Student: The target is a TlpA family protein disulfide reductase from a Gammaproteobacteria bacterium: MVLLLITACSDQQPQNTPENETSQAEFLFLDGNSGSLADLNGKWTFLNFWSISCPPCYKEMPDLVKLYDEFQSEHFELIGVAMSYDRPDLVIDTKEKYQLNYPISLDLNNEINQRFGPVEMIPTTVLLAPDGQIVKKHVGLITYQQLKTMLLETRAAYNKEI

The starting design is an 80-residue minibinder: MIKLTKEEKEEYLKTMKEDIEEAWDLMIKKGKKNIEDMEILLDYIRYYRKVLKKQGNHKDEKEFEKVEKNLEKMIEKKKQ

Co-folded model of the target and the binder:
């Protein structure tokens, strides 16, 4: 009787995808500035999901620094997204200690992770096209050469389809 | 949604295992056993065991428990 209405609640499977969520996920950068996914329009963007408690995440930091130093422009972005469970003060300490030259965003409400996942394993790096679509992902350690190849080959293929 | 296939999860674990083994071989082969590098590797082994346990890979988790303990002993000997 009342349980018949409960059937609608069982349809809340964890299959809500980032494409069906609002585009209101906002970056909160360590300098206190915020940004939105719309600010990435027109850019090829790597989002790198990491945590202060993730040893393999640290191993790829020099490669991310190298990529950002080479490709930073008005048409390219790299954002390190610290997992929601990381303490902000420790994220700040890590950015300073490892001299990360790319933007780091907190994700305290877990909204960025929910938009792009959830990400099951870290590090995870996704590549966004200029229209904000996820076009590539890499789970686990990634090297500078893998990042560069992924960017250049994906961009070349994407431009042919336009 | 970024969901991992079974193959992607297996490749993730395989890559972490290979990275740990490569770091171990470099430490032994080059004979460079400074405490900082050994502690970094120890943290990575502990993280790998945590992931293995979450994924239900008890065989490899138990195997790397032995690897962890051996490295702990090496670190203690280095501290004298």
């Amino acid at each position: 009787m009342v349980l018949l209405l409960i059937t609608a609640c069982s349809d809340q499977q964890p299959q809500n995808t980032p494409e069906n969520e609002t585009s209101q996920a906002e970056f909160l950068f360590l300098d206190g500035n915020s940004g939105s996914l719309a600010d990435l329009n027109g850019k090829w963007t790597f989002l790198n999901f990491w945590s202060i408690s993730c040893p393999p995440c640290y191993k790829e930091m020099p490669d991310l620094v190298k990529l950002y130093d080479e490709f930073q422009s008005e048409h390219f972005e790299l954002i390190g997204v610290a997992m929601s469970y990381d303490r902000p003060d420790l994220v700040i300490d890590t950015k300073e200690k490892y001299q990360l030259n790319y933007p780091i965003s907190l994700d305290l409400n877990n909204e960025i992770n929910q938009r792009f996942g959830p990400v099951e394993m870290i590090p995870t790096t996704v590549l966004l096209a200029p229209d904000g679509q996820i076009v590539k992902k890499h789970v686990g350690l990634i090297t500078y050469q893998q990042l560069k190849t992924m960017l250049l080959e994906t961009r070349a293929a994407y431009n042919k389809e336009i | 949604m970024i969901k991992l296939t079974k193959e992607e999860k297996e490749e993730y674990l395989k890559t972490m295992k290979e990275d740990i083994e490569e770091a171990w071989d470099l430490m032994i082969k080059k004979g460079k056993k400074n405490i900082e590098d050994m502690e970094i590797l120890l943290d990575y082994i502990r993280y790998y065991r945590k992931v293995l346990k979450k994924q239900g890979n008890h065989k490899d988790e138990k195997e790397f428990e032995k690897v962890e303990k051996n490295l702990e002993k090496m670190i203690e000997k280095k501290k004298q």

How does it sit?

Tutor: Its opening loop lies along target G117, E120 and K137. On helix 1, Y12 rests against target M121, V139 and G140 and hydrogen-bonds to the I122 backbone, while binder K9 and D19 form salt bridges with target E120 and K59. On helix 2, Y44 and Y47 cover target P55 and P56. Every structure and outcome here comes from computation, not from a laboratory measurement.

Student: Is the I2L/Y47F/H58D candidate going to bind the target worse?

Tutor: No, it is predicted to bind better, and becomes the running best. L2 keeps target G117 and trades K137 for F116. F47 covers target C54, P55 and P56 as tyrosine does, so the hydroxyl seems dispensable on this nonpolar patch. Binder position 58 makes no lasting contact either way. No single mutation can take the credit.

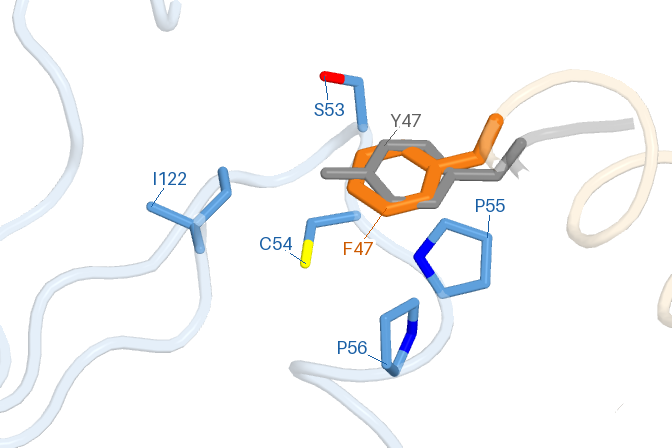
Y47F beside target C54, P55 and P56, with the old side chain gray, the new one orange and target residues blue. Only one of the repeated predictions is pictured each time, with dashes for its possible hydrogen bonds; the text counts only contacts that most of the models share.

Student: Should L2Y/D19E/D43N be considered a gain-of-binding candidate?

Tutor: No, it is predicted to lose binding heavily, and has no reliable placement. In the running best, L2 meets target F116 and G117, D19 pairs with target K59, and D43 grazes target P55. With no new contacts to compare, the cause stays open.

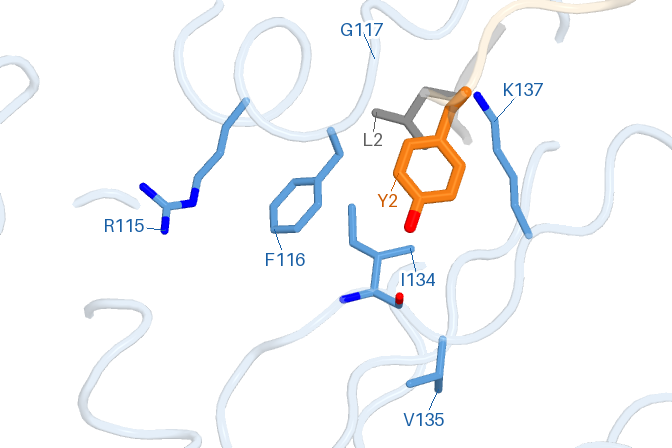
L2Y near target F116, G117 and K137.

Student: How would you characterise the impact of M1G/I40F on the bound state?

Tutor: The modelled bound state is greatly stabilised, and both mutations carry forward. G1 gives up methionine's contact with target I134 and only brushes K137. Where I40 has no stable contact, F40 lies against target P55, Y58 and K59. A broad ring reaching that patch is the likelier explanation, though the mutations come together.

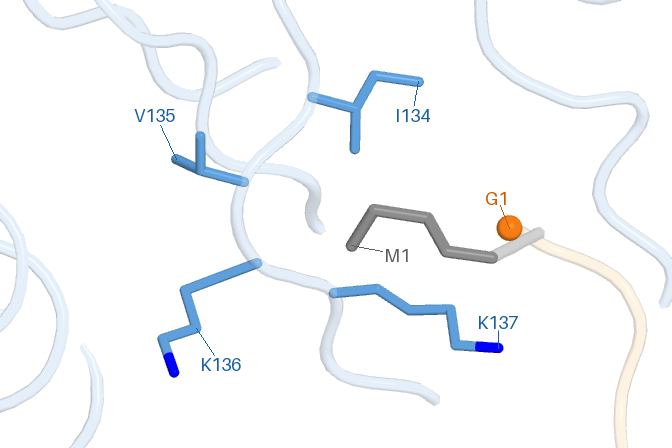
M1G near target I134 and K137.

Student: Is Y12I/Y44W/F47M going to bind worse?

Tutor: Yes, far worse in the prediction, with no dependable pose. Y12 otherwise sits against target M121, I122, V139 and G140, while Y44 and F47 cover the target's prolines. Rings stack well on proline, and reshaping all three side chains may spoil the fit.

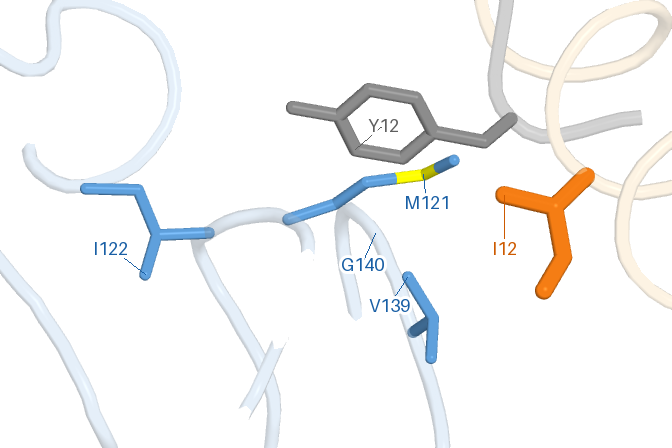
Y12I beside target M121, I122, V139 and G140.

Student: Does Y44D/F47Y count as a gain of binding?

Tutor: No, a large loss is predicted. D44 keeps target P55 and gains a salt bridge to K59, but loses P56. Y47 retains phenylalanine's contacts, while the binder's opening loop loses target V126 and a hydrogen bond to K137. A charge pair appears a poor substitute for a ring covering both prolines.

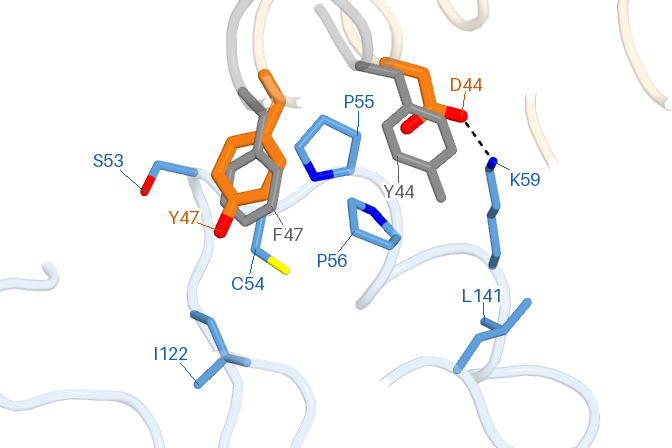
Y44D/F47Y near target C54, P55, P56 and K59.

Student: What does E8D/K9V do to the bound state?

Tutor: The computed bound state is about unaltered, so the running best stays. D8 preserves the salt bridge to target K137 and adds contact with V139; V9 touches target M121 as lysine does. The opening loop gains some contacts and loses others, which may balance out.

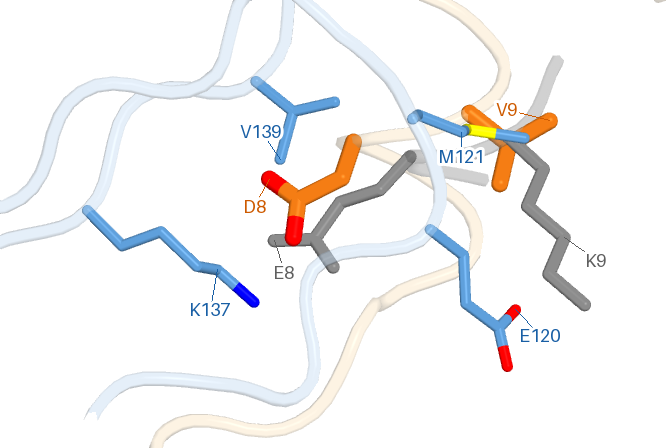
E8D/K9V near target E120, M121, K137 and V139.

Student: Will L13F/V51N bind the target worse?

Tutor: No, better by prediction, making it the running best. Neither original residue has a steady contact. Now F13 rests on target M121, which N51 just brushes; methionine's flexible, sulfur-bearing chain generally suits an aromatic neighbour. Binder T15 also gains target L141 and binder F47 gains target I122, although L4 loses its backbone hydrogen bond to target E120. Fuller nonpolar coverage plausibly explains the pair's benefit.

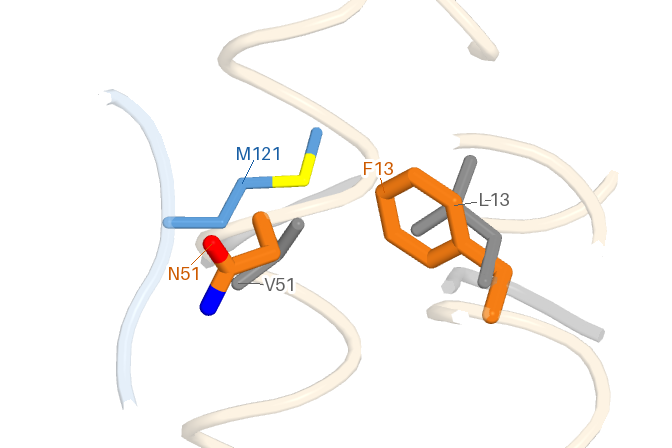
L13F/V51N beside target M121.

Student: Should Y44P/F47L be considered a gain of binding?

Tutor: No, predicted binding falls sharply, and no trustworthy pose emerges. Both rings over target P55 and P56 disappear. Proline also lacks the backbone NH that a helix uses for hydrogen bonding, so it may distort helix 2.

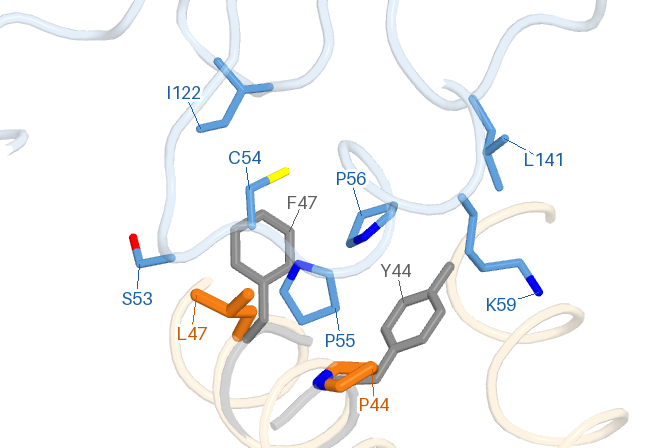
Y44P/F47L, laid onto the earlier design's pose, near target C54, P55, P56 and I122.

Student: How does K9E/Y12F/Q55R affect the bound state?

Tutor: Its predicted stability is essentially unchanged, and the candidate is not kept. F12 loses the hydrogen bond to target I122 but retains all of tyrosine's packing. E9 gives up faint contacts with target E120 and M121, while R55 keeps target M121 and adds a salt bridge to E120. The ring seems to matter more than its hydroxyl, though the new bridge could mask a cost.

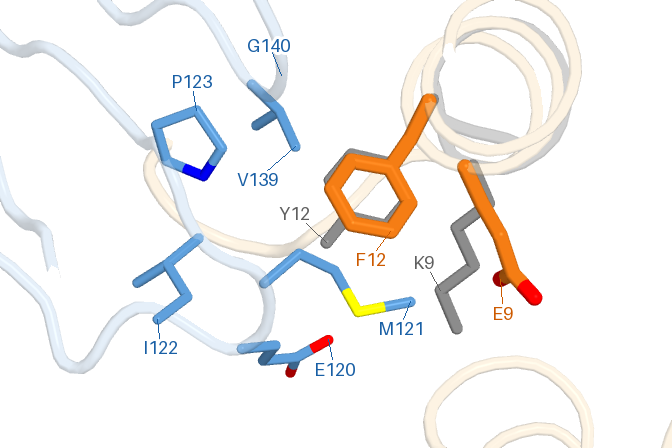
K9E/Y12F near target E120, M121, I122 and V139.

Student: Is Y12L/F40L going to bind worse?

Tutor: Yes, it is expected to bind far worse, and cannot be placed with confidence. Leucine is hydrophobic but smaller and not flat, so it may fail to fill Y12's place by target M121 and V139, or to span F40's distance to target Y58.

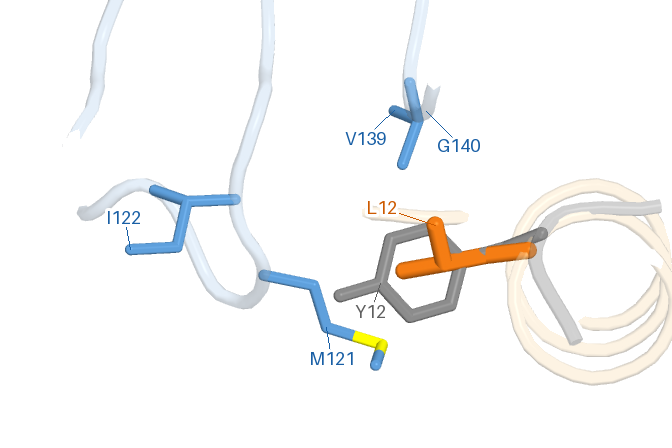
Y12L beside target M121, I122, V139 and G140.

Student: Is F40L/F47L/Q55R a gain-of-binding candidate?

Tutor: No, it shows a large computed loss, without a settled pose. Q55R also appears in a neutral candidate, so suspicion falls on removing the rings that cover the target from C54 to K59.

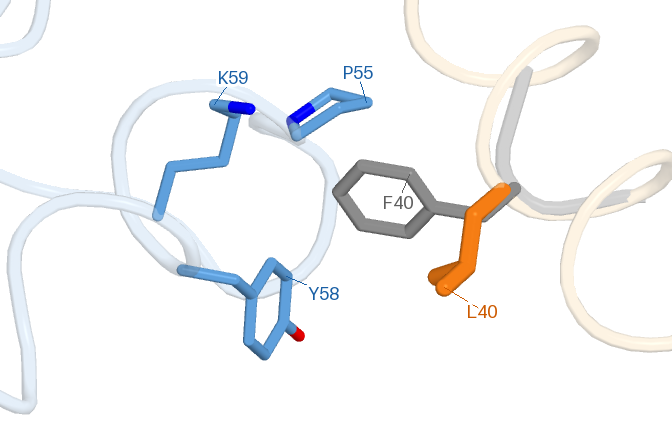
F40L, laid onto the earlier design's pose, near target P55, Y58 and K59.

Student: How would you characterise the bound state with L4W/F13W/D19V?

Tutor: It is strongly destabilised in the prediction, leaving the placement uncertain. L4 and F13 both normally touch target M121, where two tryptophans might crowd each other. D19V also removes a negative charge beside target K59. These effects cannot be separated.

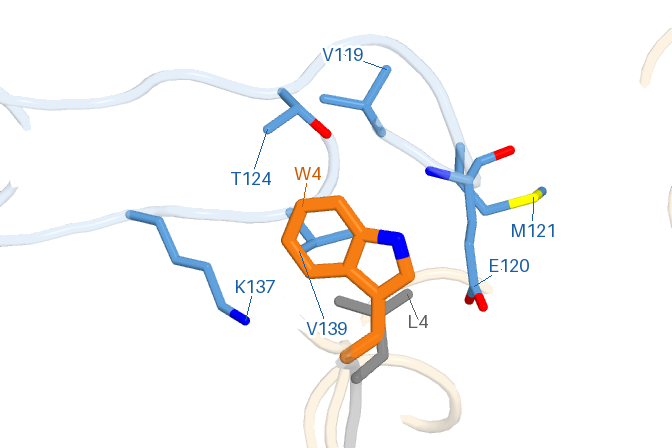
L4W near target E120, M121 and V139.

Student: Will Y12D/F13T bind worse?

Tutor: Yes, far worse as modelled, with no reliable arrangement. Both rings against target M121 give way to small polar side chains. Aspartate would probably also pay a price for shedding water in Y12's largely nonpolar site.

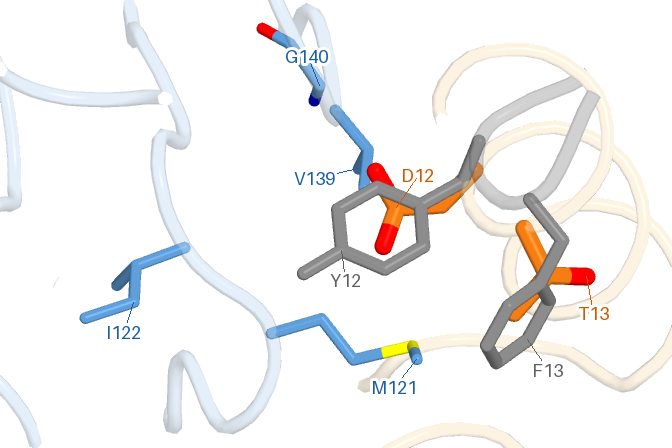
Y12D/F13T beside target M121, I122 and V139.

Student: Should L2Q/Y12E be counted as a gain of binding?

Tutor: No, the predicted loss is large, and the pose is unresolved. Glutamine replaces leucine beside target G117 and K137, and glutamate replaces the ring by target I122 and V139. Though longer than aspartate, it presumably brings the same unsuitable charge.

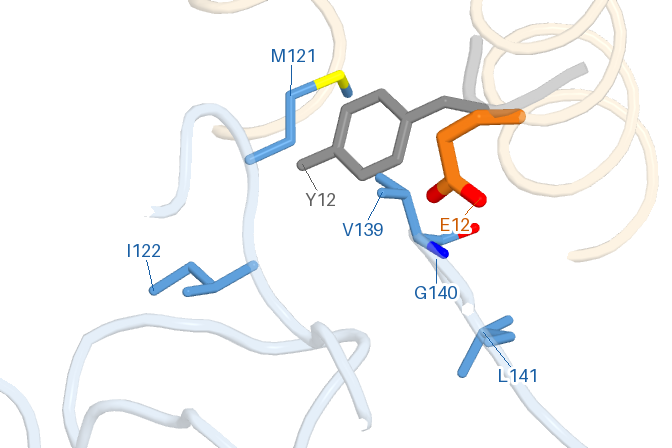
Y12E near target M121, I122, V139 and G140.

Student: What is the impact of Y44H/F47V on the bound state?

Tutor: The modelled complex is greatly destabilised, with no convincing pose. Histidine offers a smaller, more polar ring to target P55 and P56. Valine is short and less suited to helices, and may not reach F47's partners, target C54 and I122.

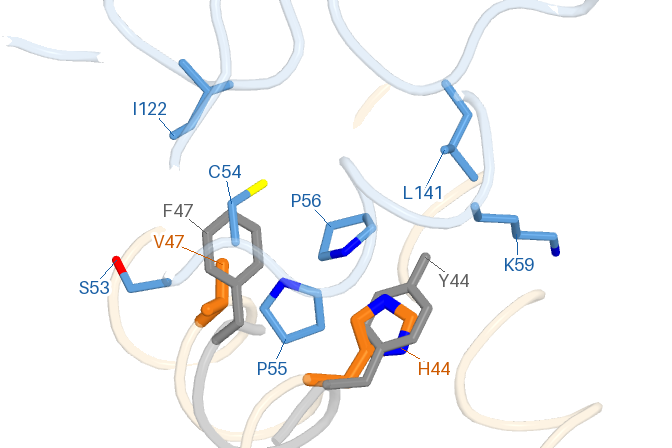
Y44H/F47V near target C54, P55, P56 and I122.

Student: Is L2V/D43G going to bind worse?

Tutor: Yes, it is predicted to bind worse. V2 keeps target K137 and swaps G117 for F116, while binder position 43 still only skims target P55. Those contacts explain little; glycine's flexibility may weaken helix 2.

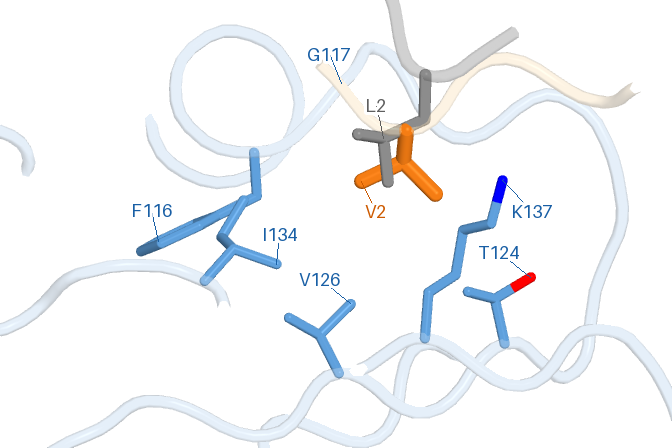
L2V near target F116, G117 and K137.

Student: Does L2I/F40I/D43E gain binding?

Tutor: No, computed binding drops steeply. I2 trades target G117 for F116, and E43 grazes target P55 as aspartate does. I40 loses the ring's contacts with target P55, Y58 and K59. A new backbone hydrogen bond to target G117 and a salt bridge to E120 do not compensate, which strengthens the case for F40 without isolating it.

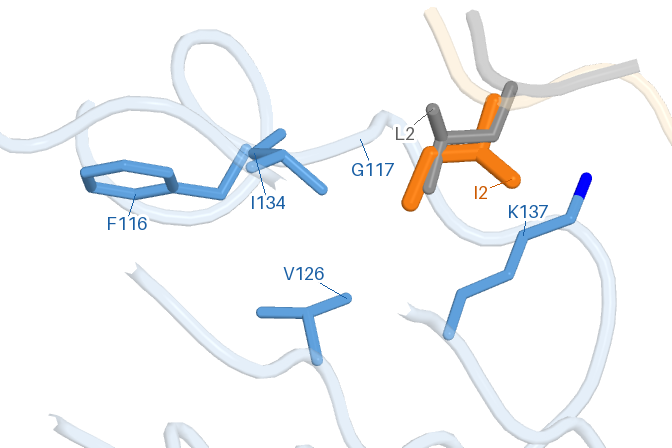
L2I near target F116, G117 and K137.

Student: How does D19W/F40Y affect the bound state?

Tutor: It is predicted to be greatly destabilised. W19 still touches target K59 but offers no opposite charge. Y40 retains target P55 and hydrogen-bonds to its backbone, yet loses Y58 and K59; binder T15 also loses target L141. The hydroxyl may redirect the ring, or the bulky tryptophan may displace it.

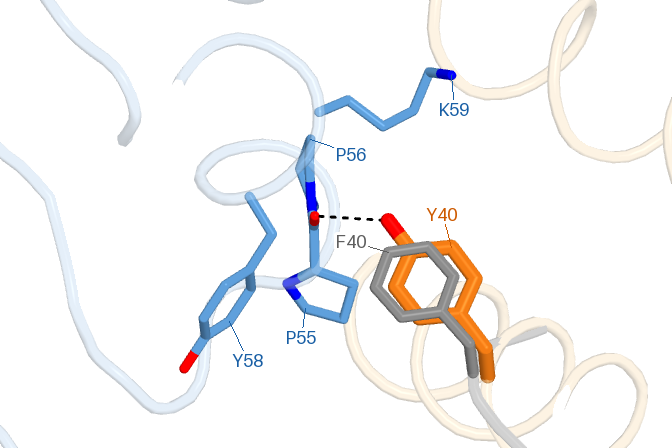
F40Y beside target P55, P56, Y58 and K59.

Student: Which design is best overall?

Tutor: The one carrying M1G/I2L/L13F/I40F/Y47F/V51N/H58D, which has a confidently modelled interface and is predicted to bind far better than the start: GLKLTKEEKEEYFKTMKEDIEEAWDLMIKKGKKNIEDMEFLLDYIRFYRKNLKKQGNDKDEKEFEKVEKNLEKMIEKKKQ

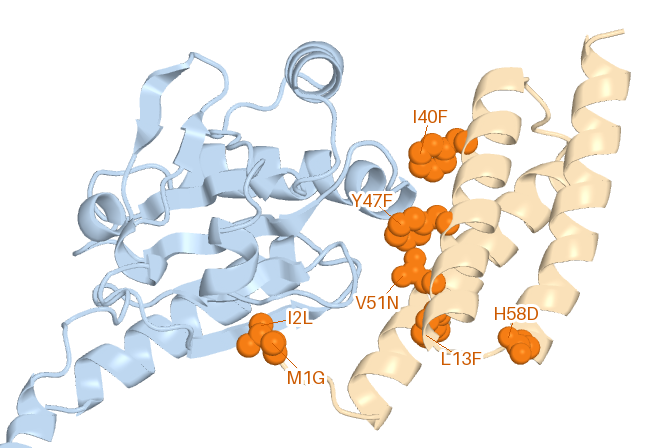
The whole final complex, with the target pale blue, the binder pale orange and side chains that differ from the start as orange spheres.

Student: What does this target want from a binder?

Tutor: The predictions favor aromatic rings on two patches. Binder F40, Y44 and F47 cover the target's C54, P55, P56, Y58 and K59. Binder Y12 lies against target M121, I122, V139 and G140, with binder L4 and F13 helping to enclose the methionine. Phenylalanine also appears workable at position 12.

Around the edge, the favored design has leucine at position 2, a backbone hydrogen bond from K3 to target K137, and acidic side chains at 8 and 19 near target K137 and K59. Added salt bridges do not rescue candidates that lose ring packing.

The predictions argue against aliphatic or charged replacements for the rings, against proline or glycine within helix 2, and against assuming that a bigger or more polar ring fits better. Since every candidate combines mutations, each of these positional preferences remains an inference.